The target was a bacterial sequence from an NAD(P)-dependent oxidoreductase of the short-chain dehydrogenase/reductase (SDR) family. Its modelled binding site combined helices rich in charged side chains, partly hydrophobic strands and adjoining loops.

Target sequence: MGKLDGKVALITGGAAGIGRQTALLFAKEGAKVVITDISEEEGHKVLQEIKEINKDALFVKHDVSKEEDWKNVVSETTLHCKMKCNS

The starting binder was a nanobody (VHH) of 116 residues: QVQLQESGGGLVQAGGSLRLSCVASGRSFSDDHVVWFRQAPGKERKFVAAIFLTRPSYAESVKGRFTISRDNAKNTVHLQMNSLKPEDTAVYYCHSYRFFNSDDYWGKGTQVTVSS

A model of the two together, with the target as the first chain:
């Protein structure tokens, strides 16, 4: 059982660099990983990498400078959690 | 068993339009992230467009030309492709997933060929 089993981790800038490496490590440690990034192409690419380790993963396009994008990240993450808890 | 079926591909001249459809059976699409990818020969699969609930998003190369939409009553997602260019030639794949369900699905793809 990994150190993060049962946890949900949100990693901004998760489509490249340290963010990508962190997301992969957290997935390997059992976390359900939400990555955000402004680059949709790279974000969906990294999402598929994460899903090879832990299929409970999500990518949300996110410009960290925009408050509306933060609201979308929170709402998508919360909605998915409610759907799993109700099944 | 969940299955995804793409349709609407074909041969079209540059400047033309096609409308792709992705129909799901075995579960409702309404709570899924649905993503269109495309893959040209010898290239890696690339993101085209995605929709979750009513929020669409697009690759920069297709913005203003492609429109993704969903019809929950028919359990279908559409990709309207306008002003097509030869570089849009690819097999287009429908992909569907949810965060906590661990179930990812892929269609078999539909060929789009844009001639100059």
């Amino acid at each position: 059982m990994g150190k993060l089993d049962g946890k949900v981790a949100l990693i901004t800038g998760g489509a490249a660099g340290i963010g990508r490496q962190t997301a992969l490590l957290f997935a390997k440690e059992g976390a359900k990983v939400v990555i955000t990034d402004i680059s949709e192409e790279e974000g969906h690419k990294v999402l598929q990498e994460i899903k090879e380790i832990n299929k409970d993963a999500l990518f949300v396009k996110h410009d960290v400078s925009k408050e509306e994008d933060w609201k979308n990240v929170v709402s998508e993450t919360t909605l998915h959690c409610k759907m799993k808890c109700n099944s | 068993q969940v299955q995804l079926q793409e349709s609407g591909g074909g041969l079209v001249q540059a400047g033309g339009s096609l409308r792709l459809s992705c129909v799901a059976s075995g579960r409702s699409f309404s709570d899924d992230h649905v993503v269109w990818f495309r893959q040209a020969p010898g290239k890696e699969r690339k993101f085209v467009a995605a929709i979750f609930l009513t929020r669409p998003s697009y690759a920069e190369s297709v913005k203003g030309r492609f429109t993704i939409s969903r019809d929950n009553a028919k359990n279908t997602v559409h990709l309207q492709m306008n002003s097509l260019k030869p570089e849009d030639t690819a097999v287009y794949y429908c992909h569907s997933y949810r965060f906590f369900n661990s179930d990812d699905y892929w269609g078999k793809g539909t060929q789009v060929t844009v001639s100059s």

All structures and binding outcomes described here were computed and would need to be confirmed by experiment. Residues are numbered sequentially along each chain, not by an antibody scheme, and CDR1 to CDR3 are the nanobody's variable loops. Each round's edits were made to the best design so far.

## Round 1: A59G

The binder's Ala59, in CDR2, only grazed target Glu40. For A59G, the predicted call was no real difference. Gly59 lay lightly against target Glu41, and binder Asn101 gained a backbone hydrogen bond to target Asp56. The alanine methyl group probably contributed little, and the starting design was retained.

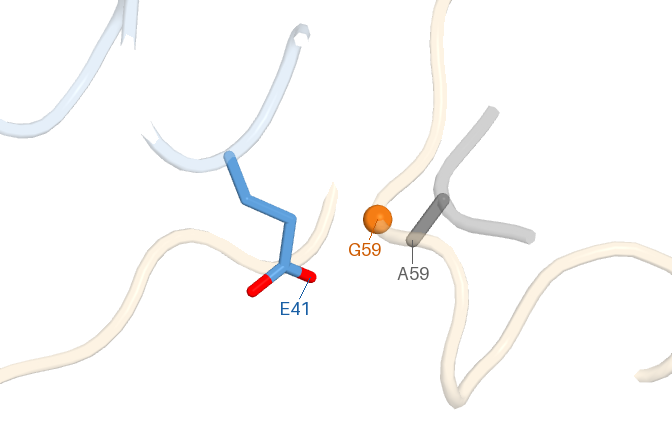
A59G is shown near target Glu41, with the old side chain in gray, the new one in orange and the target in blue. These views use one predicted model apiece and draw its polar contacts as dashes; only those that persist from model to model count as bonds in the text.

## Round 2: Y58H + S102K

Binder Tyr58 in CDR2 and Ser102 in CDR3 made backbone hydrogen bonds to target Glu40 and Asp56, respectively. Compared with the best design so far, the binder carrying Y58H + S102K showed a gain in predicted affinity, and both edits were carried forward.

His58 only brushed target Glu40, while Lys102 kept the backbone bond and added a hydrogen bond to target Asn54. Elsewhere, binder Arg55 and Trp106 settled against target Glu76 and Gln48, and binder Asn101 gained a backbone bond to target Asp56. Lysine's longer reach may have helped, although neither edit was tested alone.

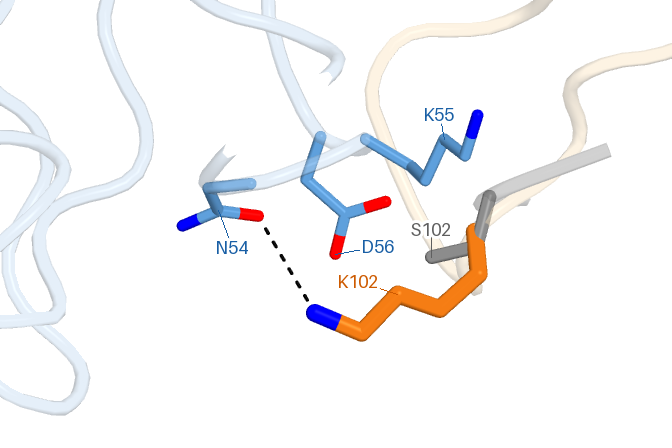
S102K is shown beside target Asn54, Lys55 and Asp56.

## Round 3: S57Y

The binder's Ser57, in CDR2, formed a hydrogen bond with Glu40 on a target helix. For predicted binding, S57Y was very harmful and was discarded. The variant could not be placed reliably on the target. Tyrosine also has a hydroxyl, but its ring probably made it too long and bulky for the space serine occupied.

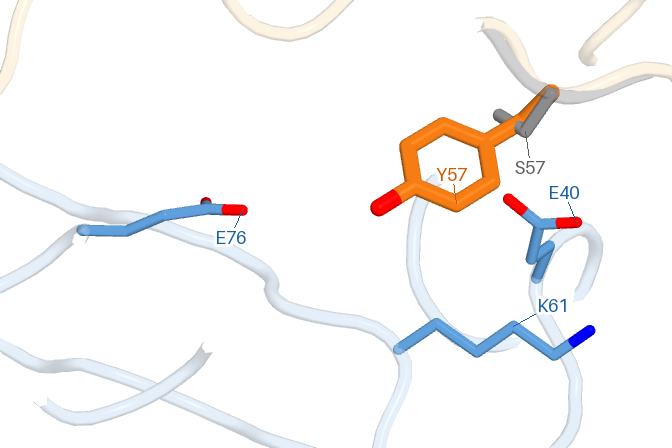
S57Y is laid onto the earlier design's pose, near target Glu40, Lys61 and Glu76.

## Round 4: R55F + Y97D

Binder Arg55 in CDR2 formed a salt bridge with target Glu76, and binder Tyr97 in CDR3 rested against target Leu47, Lys51 and Leu58. Introduced into the best design so far, R55F + Y97D produced a large loss in computed binding and was rejected.

No dependable binding geometry emerged. One edit removed a charge pair and the other put a carboxylate against a largely nonpolar patch, so either could have been responsible.

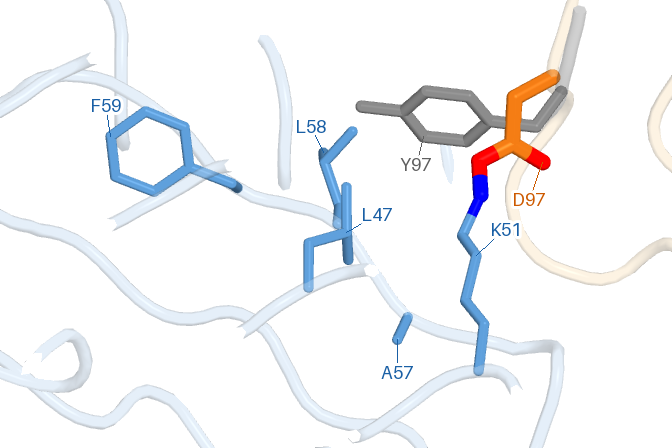
Y97D is shown with target Leu47, Lys51 and Leu58.

## Round 5: F100P

The binder's Phe100, in CDR3, lay against target Lys32, His80, Cys81 and Lys84. The prediction for F100P was better binding, and the edit was kept.

Pro100 made only glancing contact with target Lys32 and Asp56. Binder Phe99 lost its packing with target Val8 and Val33, and binder Lys63 came near the like-charged target Lys61. These contacts did not explain the gain. Because proline restricts backbone rotation, it may have held CDR3 in a shape suited to the site.

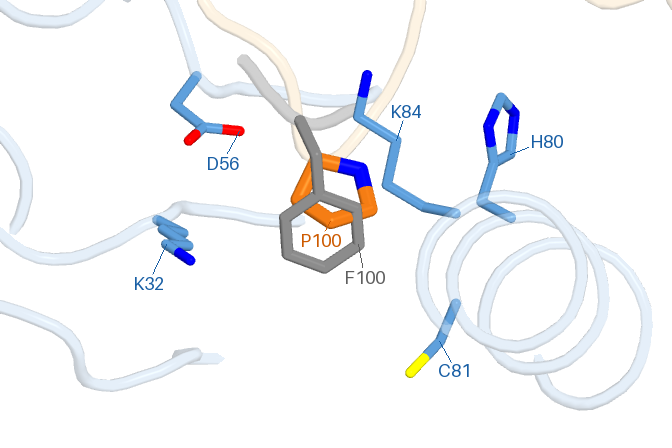
F100P is shown among target Lys32, Asp56, His80, Cys81 and Lys84.

## Round 6: F52L + F99I

Binder Phe52 in CDR2 leaned on target Glu76, while binder Phe99 in CDR3 covered target Lys32, Val34, Asp56, Ala57 and Leu58. Relative to the best design so far, the binder carrying F52L + F99I showed a large loss of predicted affinity and was set aside.

Its position on the target was uncertain. Both replacements remained hydrophobic, which suggested that a broad, flat ring mattered at one or both positions.

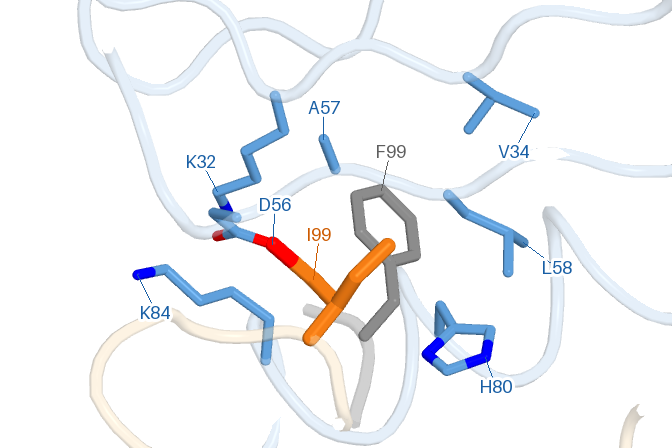
F99I is shown with target Lys32, Val34, Asp56, Ala57 and Leu58.

## Round 7: F29I

The binder's Phe29, in CDR1, had no persistent contact with the target. For modelled binding, F29I was inconsequential and was not adopted. Ile29 also stayed off the interface, which probably explained the tolerance. New contacts elsewhere, from binder Asp31 and Arg98 to target His80 and from binder Pro100 to target Cys81, brought no net benefit.

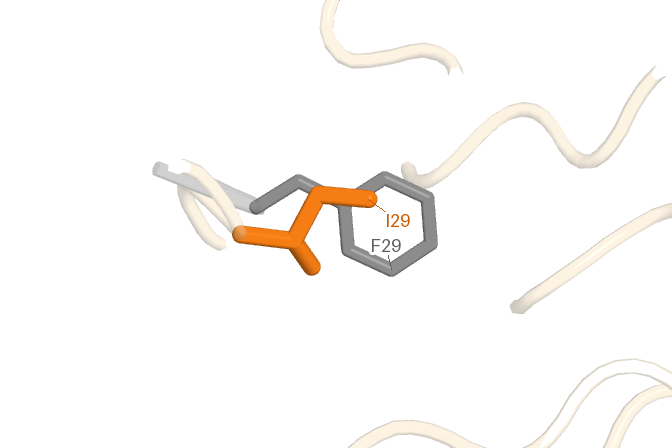
F29I is shown with no target residue close enough to draw.

## Round 8: R55N + Y97M

Binder Arg55 still paired with target Glu76, and binder Tyr97 still covered target Leu47, Lys51 and Leu58. Placed in the best design so far, R55N + Y97M caused a steep fall in predicted binding and was dropped.

The variant found no convincing pose. Asparagine could not supply arginine's charge, and flexible methionine may have been a poor substitute for a ring, but the two effects could not be separated.

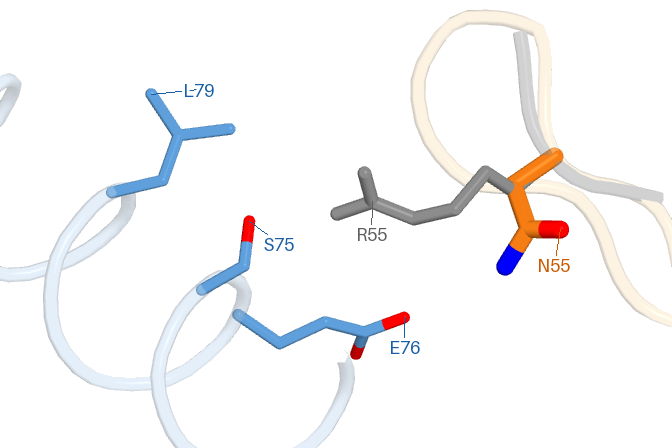
R55N is laid onto the earlier design's pose, beside target Ser75, Glu76 and Leu79.

## Round 9: L53R + H58Y + P100L + K102G

In CDR2, binder Leu53 had no lasting contact and His58 skimmed target Glu40. In CDR3, binder Pro100 grazed target Lys32 and Asp56, and binder Lys102 rested on that same aspartate. The computed verdict on the four edits was worse binding, so none was kept.

Arg53 reached target Leu79, and Leu100 met target Lys32, His80 and Cys81. Tyr58 still skimmed target Glu40, and Gly102 made a backbone hydrogen bond to target Asp56. However, binder Asp104 lost its salt bridge to target Lys51. Removing a proline while adding a glycine may have loosened CDR3.

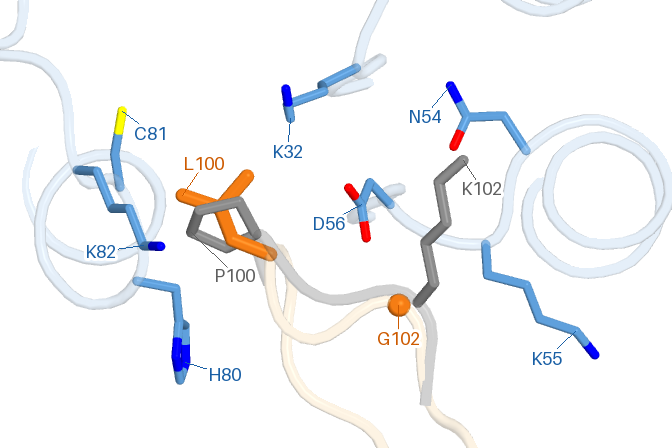
P100L + K102G is shown with target Lys32, Asp56, His80 and Cys81.

## Round 10: P100A

The binder's Pro100 touched target Lys32 and Asp56 only lightly. Against the best design so far, the binder carrying P100A showed a large drop in predicted affinity, and proline stayed.

Ala100 kept those faint contacts and added others with target His80 and Lys84. Since a small side chain alone did not reproduce proline's benefit, backbone restraint became the likelier explanation for round 5.

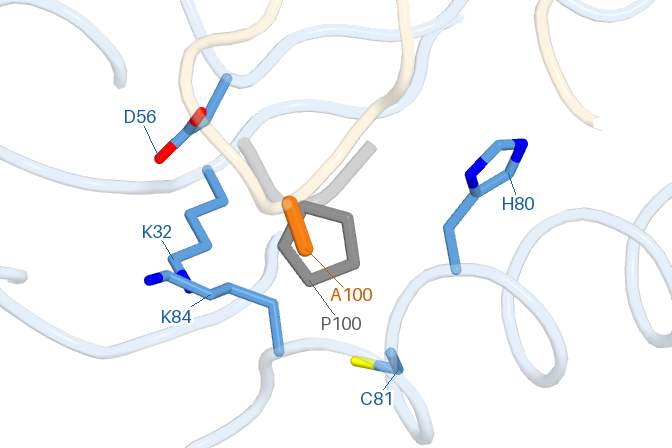
P100A is shown near target Lys32, Asp56, His80 and Lys84.

## Round 11: F29I + L53R + N101D + D103A

Binder Phe29, Leu53 and Asp103, one in each CDR, made no consistent target contact, while Asn101 in CDR3 had a backbone hydrogen bond to target Asp56. For predicted binding, the combination was beneficial, and all four edits were carried forward.

Binder Asp101 kept the backbone bond, and the other three new residues remained unengaged. Binder Asp104 lost its packing against target Lys55, though the two were still joined by a salt bridge. The contacts offered no clear reason for the gain, which may have come indirectly from loop shape or charge distribution.

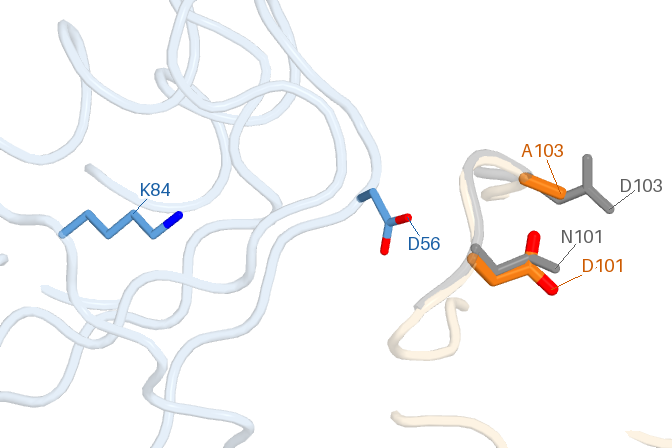
N101D + D103A is shown with target Asp56 and Lys84.

## Round 12: F99L

The binder's Phe99 spanned target Lys32, Val34, Asp56, Ala57 and Leu58. Introduced into the best design so far, F99L produced a large loss in modelled binding and was rejected.

Leu99 retained the last three contacts and engaged target His80, but no longer reached target Lys32 or Val34. The hydrogen bonds from binder Asp101 to target Asp56 and from binder Lys102 to target Asn54 also disappeared. The phenyl ring appeared to bridge two target strands and help seat the rest of CDR3.

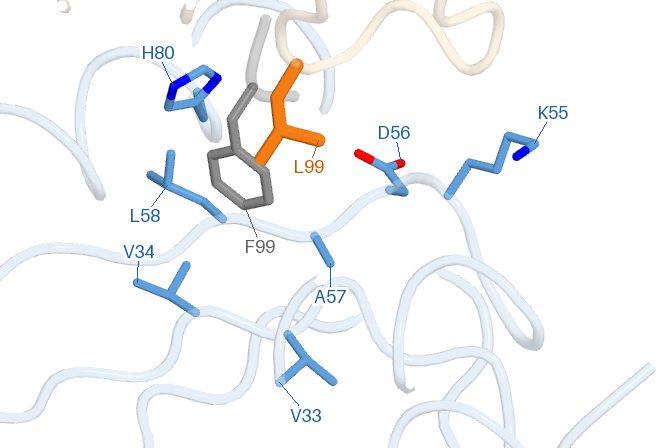
F99L is shown with target Val34, Asp56, Ala57, Leu58 and His80.

## Round 13: Y97F + P100F + D101P + K102S

Binder Tyr97 lay on target Leu47, Lys51 and Leu58. Further along CDR3, Pro100, Asp101 and Lys102 all met target Asp56, with the lysine also bonded to target Asn54. The predicted call on these four edits was much worse binding, and they were discarded.

Phe97 kept tyrosine's partners, Phe100 lay against target Met83 and Lys84, and Ser102 formed a hydrogen bond to target Asp56. Pro101 made no stable contact, and binder Asp104 lost its salt bridge to target Lys55. Moving the proline by one position may have distorted the loop, though no edit could be blamed individually.

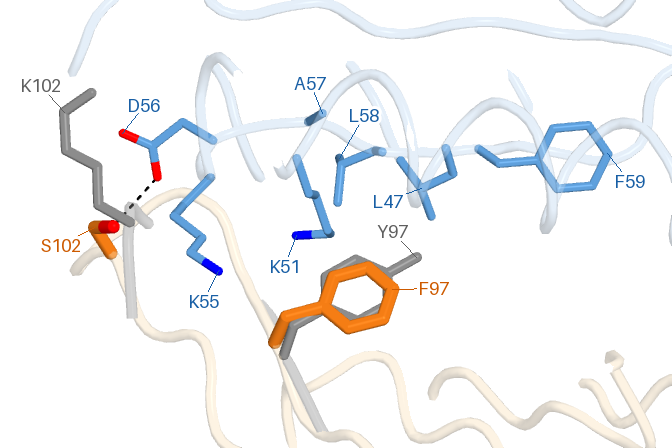
Y97F + K102S is shown with target Leu47, Lys51, Asp56 and Leu58.

## Round 14: A50F + S57T + Y97F + D104E

In CDR2, binder Ala50 brushed target His44 and binder Ser57 bonded to target Glu40. In CDR3, Tyr97 covered the target's Leu47 patch, and Asp104 formed salt bridges with target Lys51 and Lys55. Compared with the best design so far, the edited binder showed lower predicted affinity and was not kept.

It adopted a different pose, with Phe50 and Phe97 against target Leu10 and Trp70, Thr57 bonded to target Thr12, and Glu104 just reaching target Val74. The added bulk at binder position 50 may have been incompatible with the earlier arrangement.

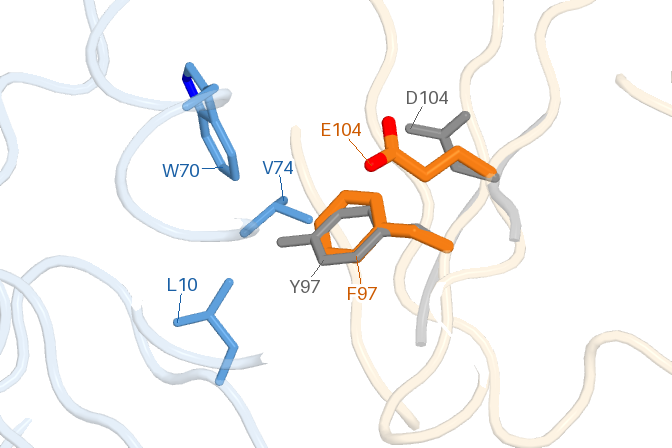
Y97F + D104E is shown near target Leu10, Trp70 and Val74, with the old binder laid onto the new pose.

## Round 15: S57D + Y97F + F99I + P100Q

Binder Ser57 bonded to target Glu40, binder Tyr97 and Phe99 shared target Leu58 among their partners, and binder Pro100 skimmed target Lys32 and Asp56. For computed binding, replacing all four was severely harmful, and the variant was dropped.

No trustworthy pose was obtained. Plausible causes included repulsion between binder Asp57 and target Glu40, loss of the Phe99 ring, and loss of proline's restraint.

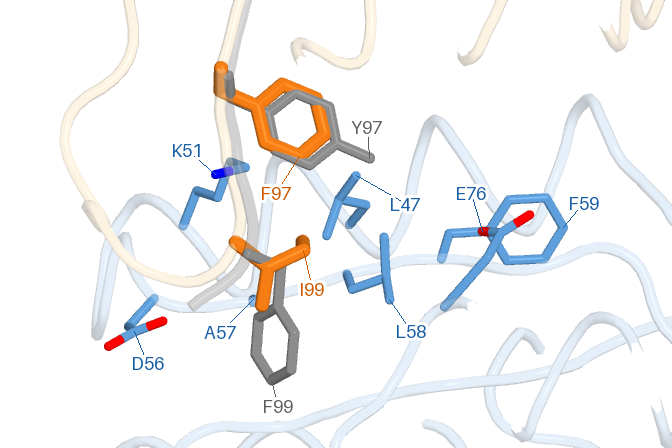
F99I + Y97F is laid onto the earlier design's pose, near target Leu47, Lys51, Asp56 and Leu58.

## Round 16: H95T + P100Y

Binder His95, in CDR3, formed a hydrogen bond with target Gln48, while binder Pro100 sat lightly by target Lys32 and Asp56. Added to the best design so far, H95T + P100Y weakened predicted binding and was not retained.

Tyr100 nestled against target Val8, Lys32, His80 and Cys81 and made hydrogen bonds to target Asp56 and Thr77, and CDR1 gained contacts too. Yet Thr95 had no regular partner, binder Val35 and Phe37 left target His44, and binder Ser57 lost target Glu40. Contacts gained on one side of the site apparently came at the expense of the other.

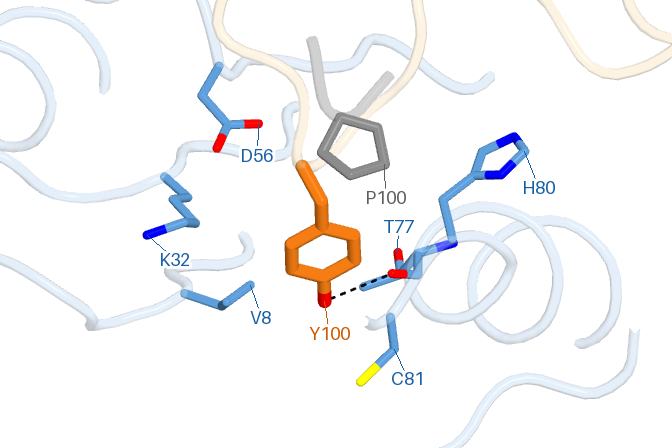
P100Y is shown among target Val8, Lys32, Asp56, Thr77, His80 and Cys81.

## Round 17: H33K + R55K + S57R + F99H

Binder His33 in CDR1 rested on target Leu58, and binder Arg55 now only grazed target Asn72 and Glu76. Binder Ser57 bonded to target Glu40, and binder Phe99 lay across the target's strands. The prediction for these edits was far worse binding, and they were rejected.

The complex could not be modelled with confidence. More polar side chains facing target Leu58, or a bulky arginine in place of the small serine, could have disrupted the fit.

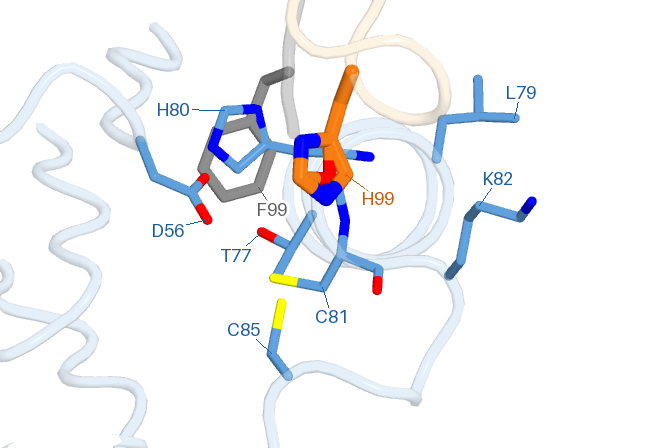
F99H is shown with target Asp56, Thr77, His80 and Cys81.

## Round 18: D101N

The binder's Asp101 made a backbone hydrogen bond to target Asp56. In comparison with the best design so far, the binder carrying D101N showed essentially unchanged predicted affinity, so aspartate remained.

Asn101 kept the bond, although binder Lys102 lost its hydrogen bond to target Asn54. This suggested that neither that lysine bond nor the charge at binder position 101 was essential, and that N101D alone was unlikely to explain round 11.

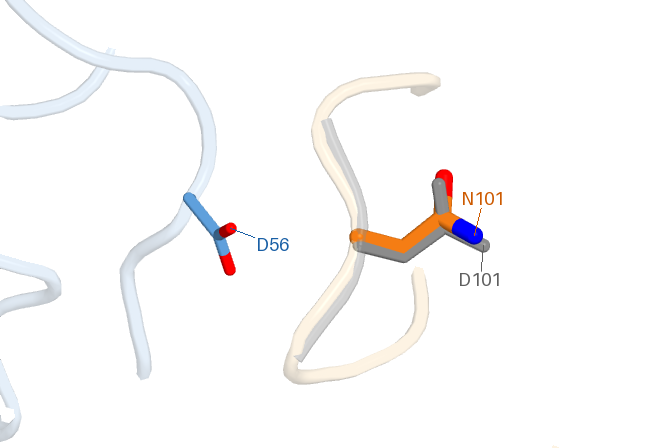
D101N is shown beside target Asp56.

## The resulting design

The best design overall came from round 11 and carried F29I + L53R + Y58H + F100P + N101D + S102K + D103A. It was predicted to bind far better than the starting nanobody, with moderate confidence in the modelled interface.

Final sequence: QVQLQESGGGLVQAGGSLRLSCVASGRSISDDHVVWFRQAPGKERKFVAAIFRTRPSHAESVKGRFTISRDNAKNTVHLQMNSLKPEDTAVYYCHSYRFPDKADYWGKGTQVTVSS

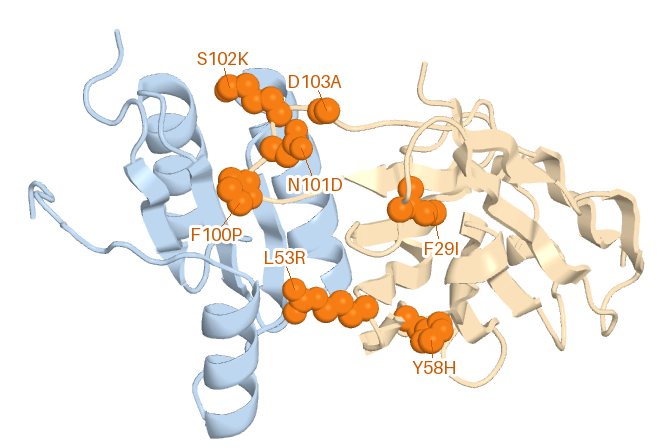
The whole final complex is shown with the target in pale blue, the binder in pale orange and the side chains that differ from the start as orange spheres.

The predictions favored a binder with phenylalanine at position 99, spanning the target strands around Val34 and Leu58. They also favored proline at 100, probably for loop shape, and a small serine at 57 to bond with target Glu40. Single edits supported all three preferences.

Evidence from combined edits was less direct. It favored binder Tyr97 against target Leu47, Lys51 and Leu58, binder His95 bonded to target Gln48, and an acidic binder Asp104 paired with target Lys51 and Lys55. It also supported keeping binder Phe52 and Arg55 near target Glu76, and binder His58 together with Lys102. The binder's framework residues Phe37 and Phe47 on target His44, and its Glu44 paired with target Lys45, belonged to the interface but were never varied. Binder position 101 accepted aspartate or asparagine, and position 29 accepted phenylalanine or isoleucine.

The predictions disfavored bulk at binder position 57, aliphatic replacements at 99, removal of the proline at 100, and both tested replacements of the Arg55 and Tyr97 pair. Extra contacts around target His80 never came with better predicted binding and did not make up for disturbing these central positions.